Substitution variants of a nanobody designed against an actinomycete PIN domain-containing protein

Target sequence: MAERHVAGVLDTCTYIELDTLDPQSLPDFPEITAVTMAELYQGVVMTVDPATKAMRNEQLGAAIVEFTPLPFDGEAAARYGTLVALTVAAGRSPRPRRMDLMIAAIASVHGLPLYTRNAKDFRGLESLLEVVEV

Starting nanobody (VHH) sequence: EVQLVESGGGVVQPGGSLRLSCAASGFTFSNYWMSWVRQAPGKGPEWVSRIMKSGSLAYYADSVKGRFTISRDNSKNTLYLQMNSLRPEDTALYYCARWDSEHHRLDSSSQGTLVTVSS

The predicted pose of the binder on its target:
């Protein structure tokens, strides 16, 4: 039997590149977060190029239709604080990756692996987070 | 009550085709990702395919890519699996299941439909 994770949380970059990635590198049932939704909305309103805006609207629309985003709730907020502490302990600043750490906190609370293009950004968090680089 | 009822299985020769159906009731079908899973005699369950809520994207196990097509008709609350170029190793009991994103698990209450591929 080929081993794949049943479910996993996509970070925003992974969601955006979903149709260019090997489907076998992805979970059987991908999940996204409310934080990713916020980033998708931001991406649409910040672009000036009409072709890029149209593409981002399609990605946003697909996310709205196809997913029930996992919330950033009080439990995720508490976990986020722990992940920040681990990031600092690993000698890294949490400030440039706040949104990434919020997504990671949601994944960690649900016991789901985080799928990312940048696994190195999550070094030191292994006790609370399984990271899968795609 | 959630109900999933499979049909369309049978005996077919290698290279043949079958179309499986799964009639859903007791829930809002269009709000769920749907999946096909199969279980060969004496083996564990094997994921076959899944499809998004709208039917816009579908995913397949490597063993069935290019031969099987999953689809759905949300107006009829029905999930389908078109199976072409069938092989003896496709012999299995086929189940449909809905994805529960809140609890991160597949829910199935079906008996499945038997597909036998033999000469």
């Amino acid at each position: 039997m080929a081993e794949r994770h049943v479910a996993g949380v996509l970070d925003t970059c992974t969601y955006i590149e979903l149709d260019t990635l090997d489907p076998q590198s992805l979970p059987d049932f991908p999940e996204i977060t409310a934080v990713t939704m916020a980033e998708l909305y931001q991406g649409v309103v910040m672009t000036v190029d009409p072709a890029t805006k149209a593409m981002r609207n399609e990605q946003l629309g697909a996310a709205i239709v196809e997913f029930t985003p996992l919330p950033f709730d009080g439990e995720a907020a508490a976990r986020y604080g722990t992940l920040v502490a681990l990031t600092v302990a690993a000698g890294r600043s949490p400030r440039p990756r706040r949104m990434d750490l919020m997504i990671a906190a949601i994944a960690s609370v649900h016991g789901l692996p985080l799928y990312t293009r940048n696994a190195k950004d999550f070094r030191g968090l292994e006790s609370l987070l399984e990271v899968v680089e795609v | 009550e959630v109900q999933l009822v499979e049909s369309g299985g049978g005996v077919v020769q290698p290279g043949g085709s079958l179309r499986l159906s799964c009639a859903a009731s007791g829930f809002t079908f269009s709000n769920y990702w749907m999946s096909w899973v199969r279980q060969a005699p004496g083996k564990g369950p094997e994921w076959v395919s899944r499809i998004m809520k709208s039917g816009s994207l579908a995913y397949y196990a490597d063993s069935v890519k290019g031969r099987f097509t999953i689809s759905r008709d949300n107006s009829k609350n029905t999930l389908y699996l078109q199976m072409n170029s069938l092989r003896p190793e496709d012999t299995a009991l086929y189940y449909c299941a809905r994805w529960d994103s809140e609890h991160h698990r597949l829910d199935s209450s079906s008996q499945g439909t038997l597909v036998t591929v033999s000469s």

The site on the PIN domain-containing protein spans helices, strands and loops. It includes the acidic target residues Asp19, Asp22, Asp28, Glu31 and Glu66, the basic Arg4, and nonpolar residues such as Val6, Phe29, Phe67, Leu70 and Leu112. Both chains are numbered sequentially, without an antibody numbering scheme. All structures and all verdicts on binding given here come from calculation, and none from experiment.

Each variant is made from, and compared with, the best design so far, called the incumbent. All mutations are in the nanobody. The first incumbent is the starting design, which the calculation cannot place reliably on the target.

Variant 1. p.Lys53Arg exchanges one basic side chain for another in CDR2, where Lys53 has no assignable partner. The mutation is predicted to be deleterious. The binding mode remains uncertain, so no contact explains the result.

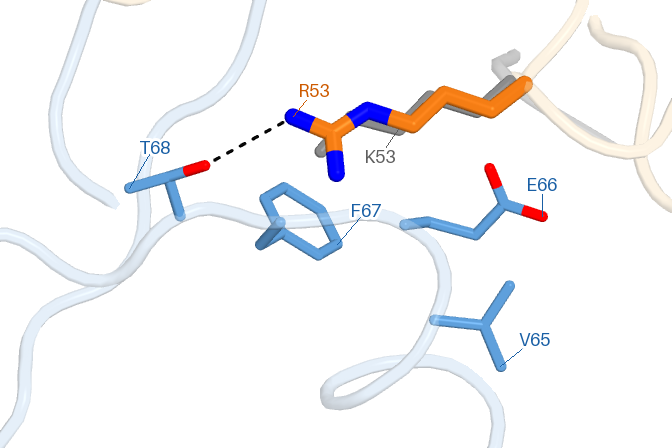
p.Lys53Arg is shown with the old side chain in gray, the new one in orange, and target Val65, Glu66, Phe67 and Thr68 in blue. Throughout, dashed lines are the polar contacts of just the one model drawn; the text follows the consensus of the predictions, so the two can differ.

Variant 2. p.His104Pro replaces a CDR3 histidine whose contacts are likewise undefined. The calculation disfavors it. Proline restricts the backbone and might distort the loop, but there is no dependable complex against which to check this idea.

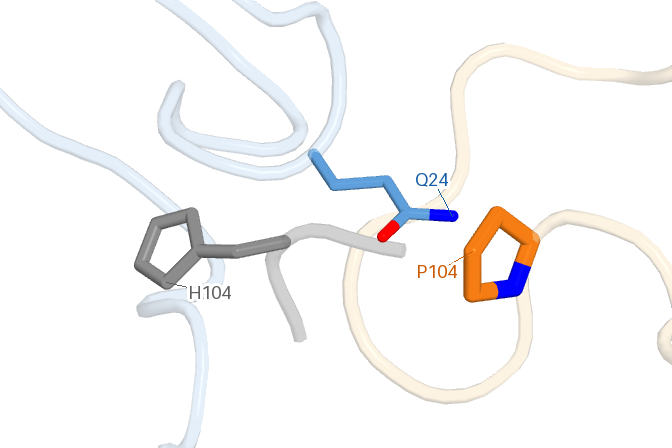
p.His104Pro is shown with target Gln24, the old binder superposed on the new pose.

Variant 3. p.Lys53His/p.Tyr59Ile removes a positive charge from CDR2 and an aromatic ring from the strand leaving that loop. Neither original residue has established contacts. The pair is predicted to be deleterious. Placement is still unreliable, and the effects of the two mutations cannot be separated.

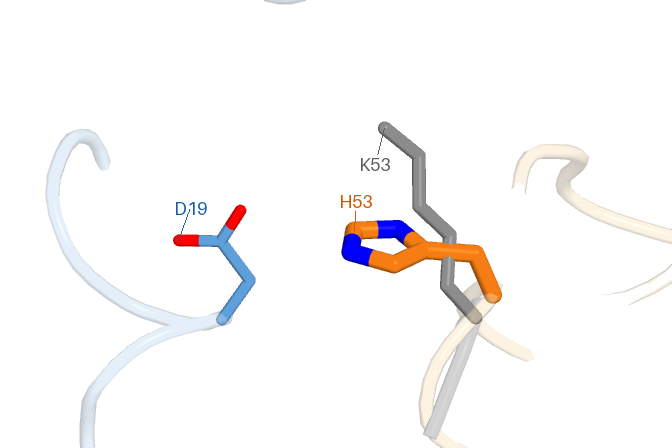
p.Lys53His is shown with target Asp19, the old binder superposed on the new pose.

Variant 4. p.Leu57Lys puts a flexible, positively charged side chain in place of a CDR2 leucine with no defined partner. This variant is favored by the calculation and becomes the incumbent. The nanobody now adopts a credible pose, in which Lys57 forms a salt bridge with target Asp19. That charge pair, which leucine cannot make, probably helps to locate the loop on the site.

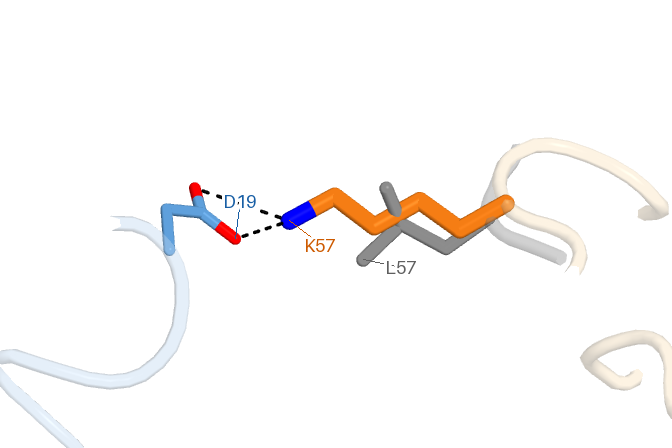
p.Leu57Lys is shown with target Asp19.

Variant 5. p.Trp99Leu shrinks a CDR3 residue that rests against target Val6, Ala7 and Phe29 and donates a hydrogen bond to Glu31. The predicted effect is deleterious. The complex is no longer well defined, presumably because leucine, although hydrophobic, offers neither the broad face of the indole nor its NH group.

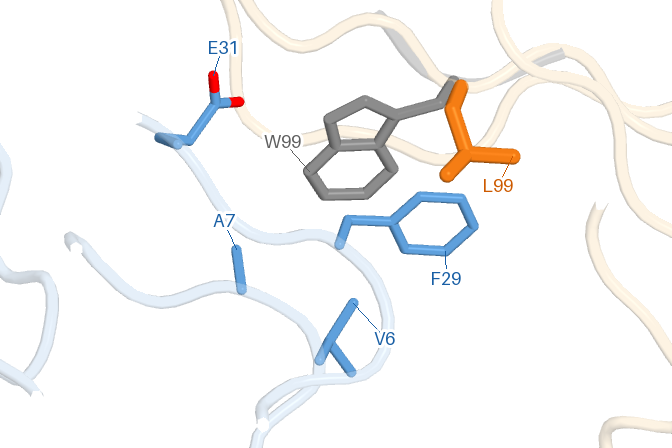
p.Trp99Leu is shown with target Val6, Ala7, Phe29 and Glu31, the variant superposed on the earlier design's pose.

Variant 6. p.Ser56Arg replaces a CDR2 serine that is hydrogen-bonded to target Glu66. The mutation is predicted to be strongly beneficial and is carried forward alongside Lys57. Arg56 forms salt bridges with both Asp19 and Glu66 of the target. Its length and guanidinium group likely allow it to link acidic side chains on separate helices, which a short, neutral serine cannot do.

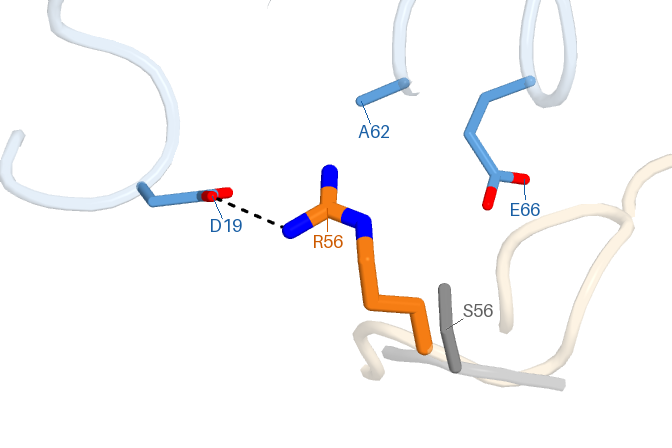
p.Ser56Arg is shown with target Asp19, Ala62 and Glu66.

Variant 7. p.Ser54Tyr enlarges a residue in the CDR2 turn that holds target Glu66 through backbone and side-chain hydrogen bonds. The calculation strongly disfavors the change and yields no trustworthy pose. Tyrosine retains a hydroxyl but carries it at the far end of a bulky ring, which probably prevents the close approach that serine allows.

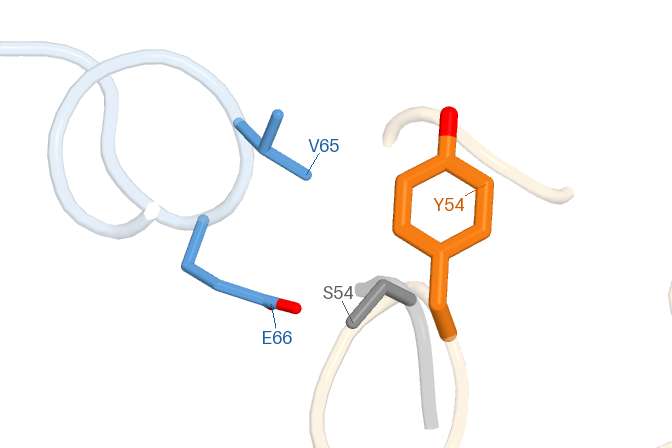
p.Ser54Tyr is shown with target Val65 and Glu66.

Variant 8. p.Ser35Ile/p.Lys53Asn alters two regions. Ser35, at the end of CDR1, only grazes target Phe29. Lys53 lies along target Glu66 and Phe67, with a backbone hydrogen bond to Glu66 and a side-chain hydrogen bond to Thr68. Together the mutations are predicted to be strongly deleterious. Ile35 sits more fully against Phe29, and binder Lys57 regains its salt bridge to target Asp19, which is absent from the incumbent's model. Asn53 keeps the Glu66 contacts and bonds to the backbone of target Val65, but no longer reaches Phe67 or Thr68. That loss may outweigh the gains, although Ile35 could also be responsible.

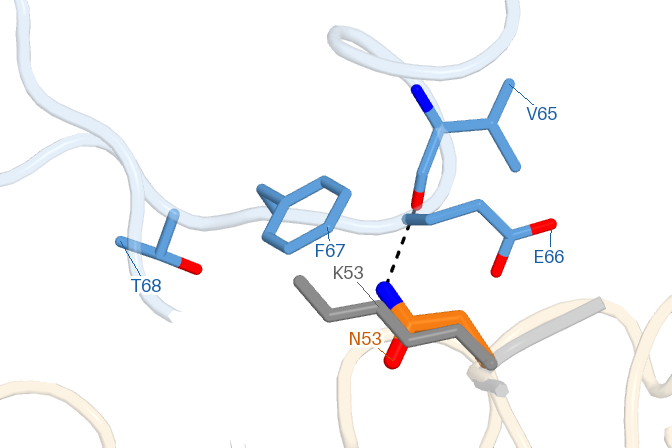
p.Lys53Asn is shown with target Val65, Glu66, Phe67 and Thr68.

Variant 9. p.Lys53Tyr changes only the lysine that engages target Glu66, Phe67 and Thr68. It is strongly disfavored by the calculation. The nanobody can no longer be positioned with confidence, which suggests that a rigid, neutral ring is a poor substitute for a slender, flexible cation along this stretch of the target.

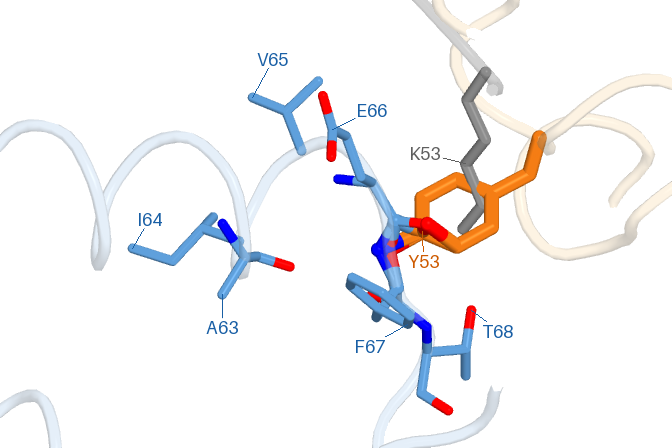
p.Lys53Tyr is shown with target Phe29 and the segment from Ala63 to Thr68.

Variant 10. p.Met52Tyr/p.Ser101Arg replaces a CDR2 methionine that leans on target Glu66 and a CDR3 serine in marginal contact with target Glu31 and Thr68. The combination is predicted to be beneficial, and both mutations enter the incumbent. Tyr52 contacts Glu66, as methionine does. Arg101 forms a salt bridge with Glu31, donates a hydrogen bond to the Thr68 backbone, and lies against target Thr68 and Leu70. The interface also shifts elsewhere: binder Ser35 settles against target Phe29, and binder Trp47 against target Arg4 and Pro23. Meanwhile, binder Arg50 gives up its salt bridge to target Asp28 and its contact with Phe29, and binder Arg56 loses its bridge to target Asp19. The contacts point to Arg101 as the likelier source of the gain, but this variant alone cannot apportion the credit.

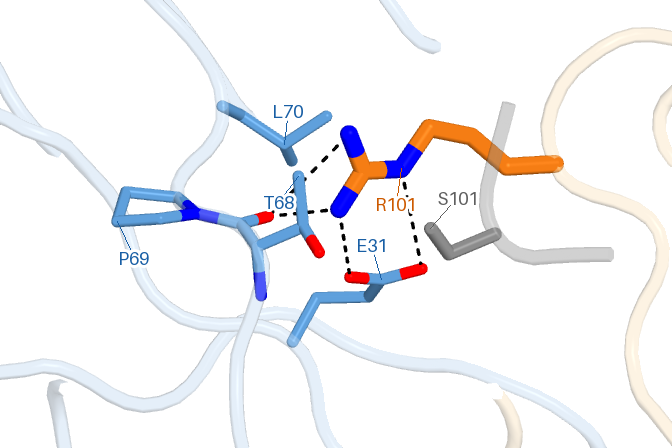
p.Ser101Arg is shown with target Glu31, Thr68, Pro69 and Leu70.

Variant 11. p.Arg101Ser removes the arginine that engages target Glu31, Thr68 and Leu70, leaving Tyr52 in place. The reversion is predicted to be strongly deleterious. Ser101 makes only a hydrogen bond to Glu31, and the packing just acquired by binder Ser35 and Trp47 disappears. Binder Arg50 recovers its contacts with target Asp28 and Phe29, and binder Asp62 gains a hydrogen bond to target Gln24, but these evidently do not compensate. The comparison isolates Arg101 as a major contributor, probably through both its charge and its reach.

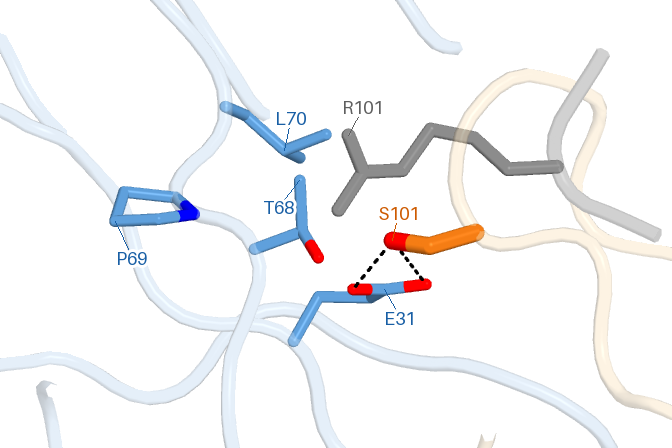
p.Arg101Ser is shown with target Glu31, Thr68, Pro69 and Leu70.

Variant 12. p.Lys57His replaces the lysine that rests on target Asp19 and pairs with its charge. The calculation strongly disfavors this variant, and its binding mode is unresolved. Histidine is shorter and mostly uncharged at neutral pH, so it is likely to share leucine's inability to sustain the salt bridge.

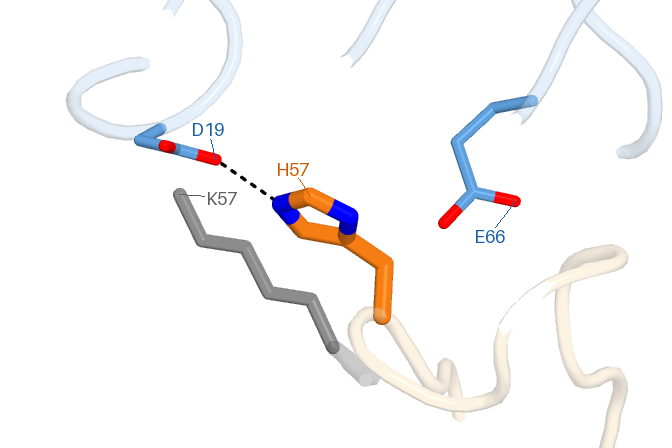
p.Lys57His is shown with target Asp19 and Glu66.

Variant 13. p.His104Gln substitutes an amide for the CDR3 imidazole that sits against target Leu112. The mutation is predicted to be neutral, and the incumbent keeps His104. Gln104 leaves Leu112 and merely brushes target His110, suggesting that the histidine contact contributes little. The earlier penalty for proline, seen in a different background, may therefore reflect backbone restraint more than the loss of histidine.

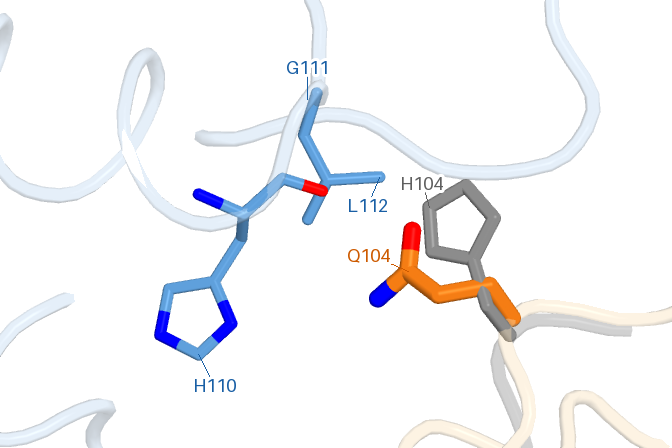
p.His104Gln is shown with target His110, Gly111 and Leu112.

Variant 14. p.Ser54Tyr is now introduced into the design carrying Tyr52 and Arg101, where Ser54 still bonds to target Glu66 through its backbone and hydroxyl. Once more it is predicted to be strongly deleterious. No reliable complex emerges, so the added CDR3 contacts apparently cannot offset a bulky ring in this turn.

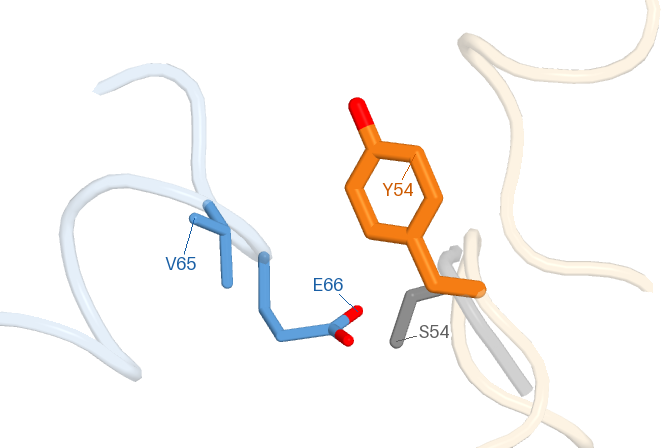
p.Ser54Tyr is shown alongside Val65 and Glu66 of the target.

Variant 15. p.Lys53Tyr/p.Arg101Met removes two positive charges: Lys53, which contacts target Glu66, Phe67 and Thr68, and Arg101, which contacts target Glu31, Thr68 and Leu70. The pair is strongly disfavored by the calculation, and the pose is too uncertain for new contacts to be assigned. Methionine has much of arginine's length but cannot form a salt bridge. Its own effect is unknown, however, because p.Lys53Tyr alone is already strongly disfavored in variant 9.

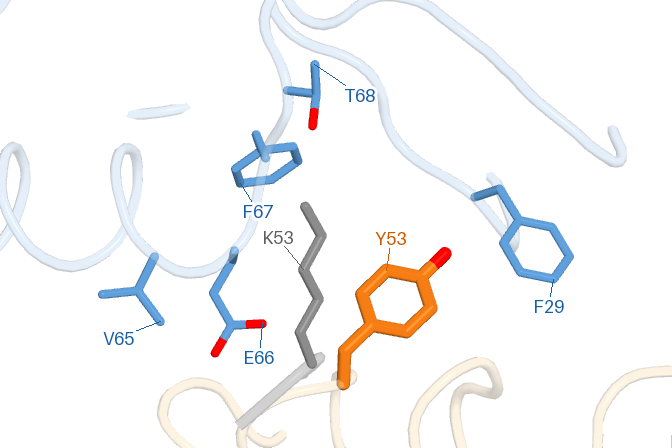
p.Lys53Tyr is shown with target Phe29, Val65, Glu66, Phe67 and Thr68.

The best design overall is variant 10, which differs from the start by p.Met52Tyr/p.Ser56Arg/p.Leu57Lys/p.Ser101Arg. The calculation strongly favors it over the starting nanobody and models its interface with confidence.

Final nanobody sequence: EVQLVESGGGVVQPGGSLRLSCAASGFTFSNYWMSWVRQAPGKGPEWVSRIYKSGRKAYYADSVKGRFTISRDNSKNTLYLQMNSLRPEDTALYYCARWDREHHRLDSSSQGTLVTVSS

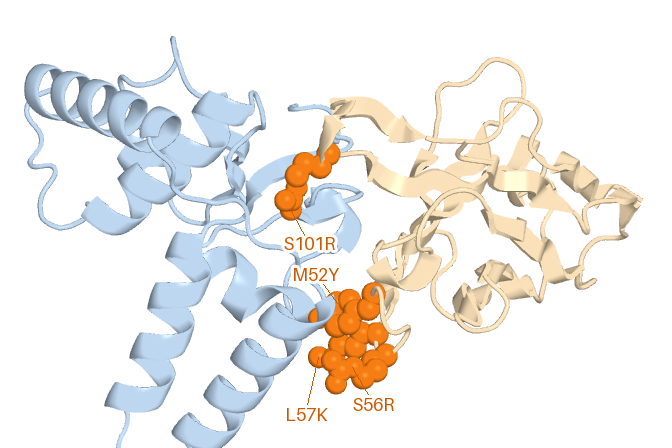
The final complex is shown with the target in pale blue, the binder in pale orange, and the side chains that differ from the start as orange spheres.

Against this target, the predictions favor long, positively charged side chains placed opposite particular acidic residues. The clearest cases are binder Lys57 facing target Asp19 and binder Arg101 facing target Glu31. Arginine at binder position 56 is also strongly favored when introduced, although it is not among the contact residues of the final model, so its role there is uncertain. Around target Glu66, the preferred binder residues are a small hydrogen-bonding serine at 54 and a lysine at 53 that extends to target Phe67 and Thr68. Binder Tyr52 also contacts Glu66, but has no demonstrated advantage over methionine.

Aromatic and nonpolar contacts complete the modelled interface. Binder Trp99 covers target Val6, Ala7 and Phe29 and is preferred to leucine. Binder Trp33 and Leu106 also meet Phe29, while binder Trp47 and Tyr59 lie against the region around target Pro23, although none of these four is varied alone. Binder position 104 accepts either histidine or glutamine.

The predictions argue against removing the charge at binder position 57 or 101, placing a bulky ring at 54, or replacing Lys53 with tyrosine. In the poorly defined starting complex they also disfavor proline at 104 and even arginine at 53, a caution that conserving the charge may not be enough when the shape of the side chain changes.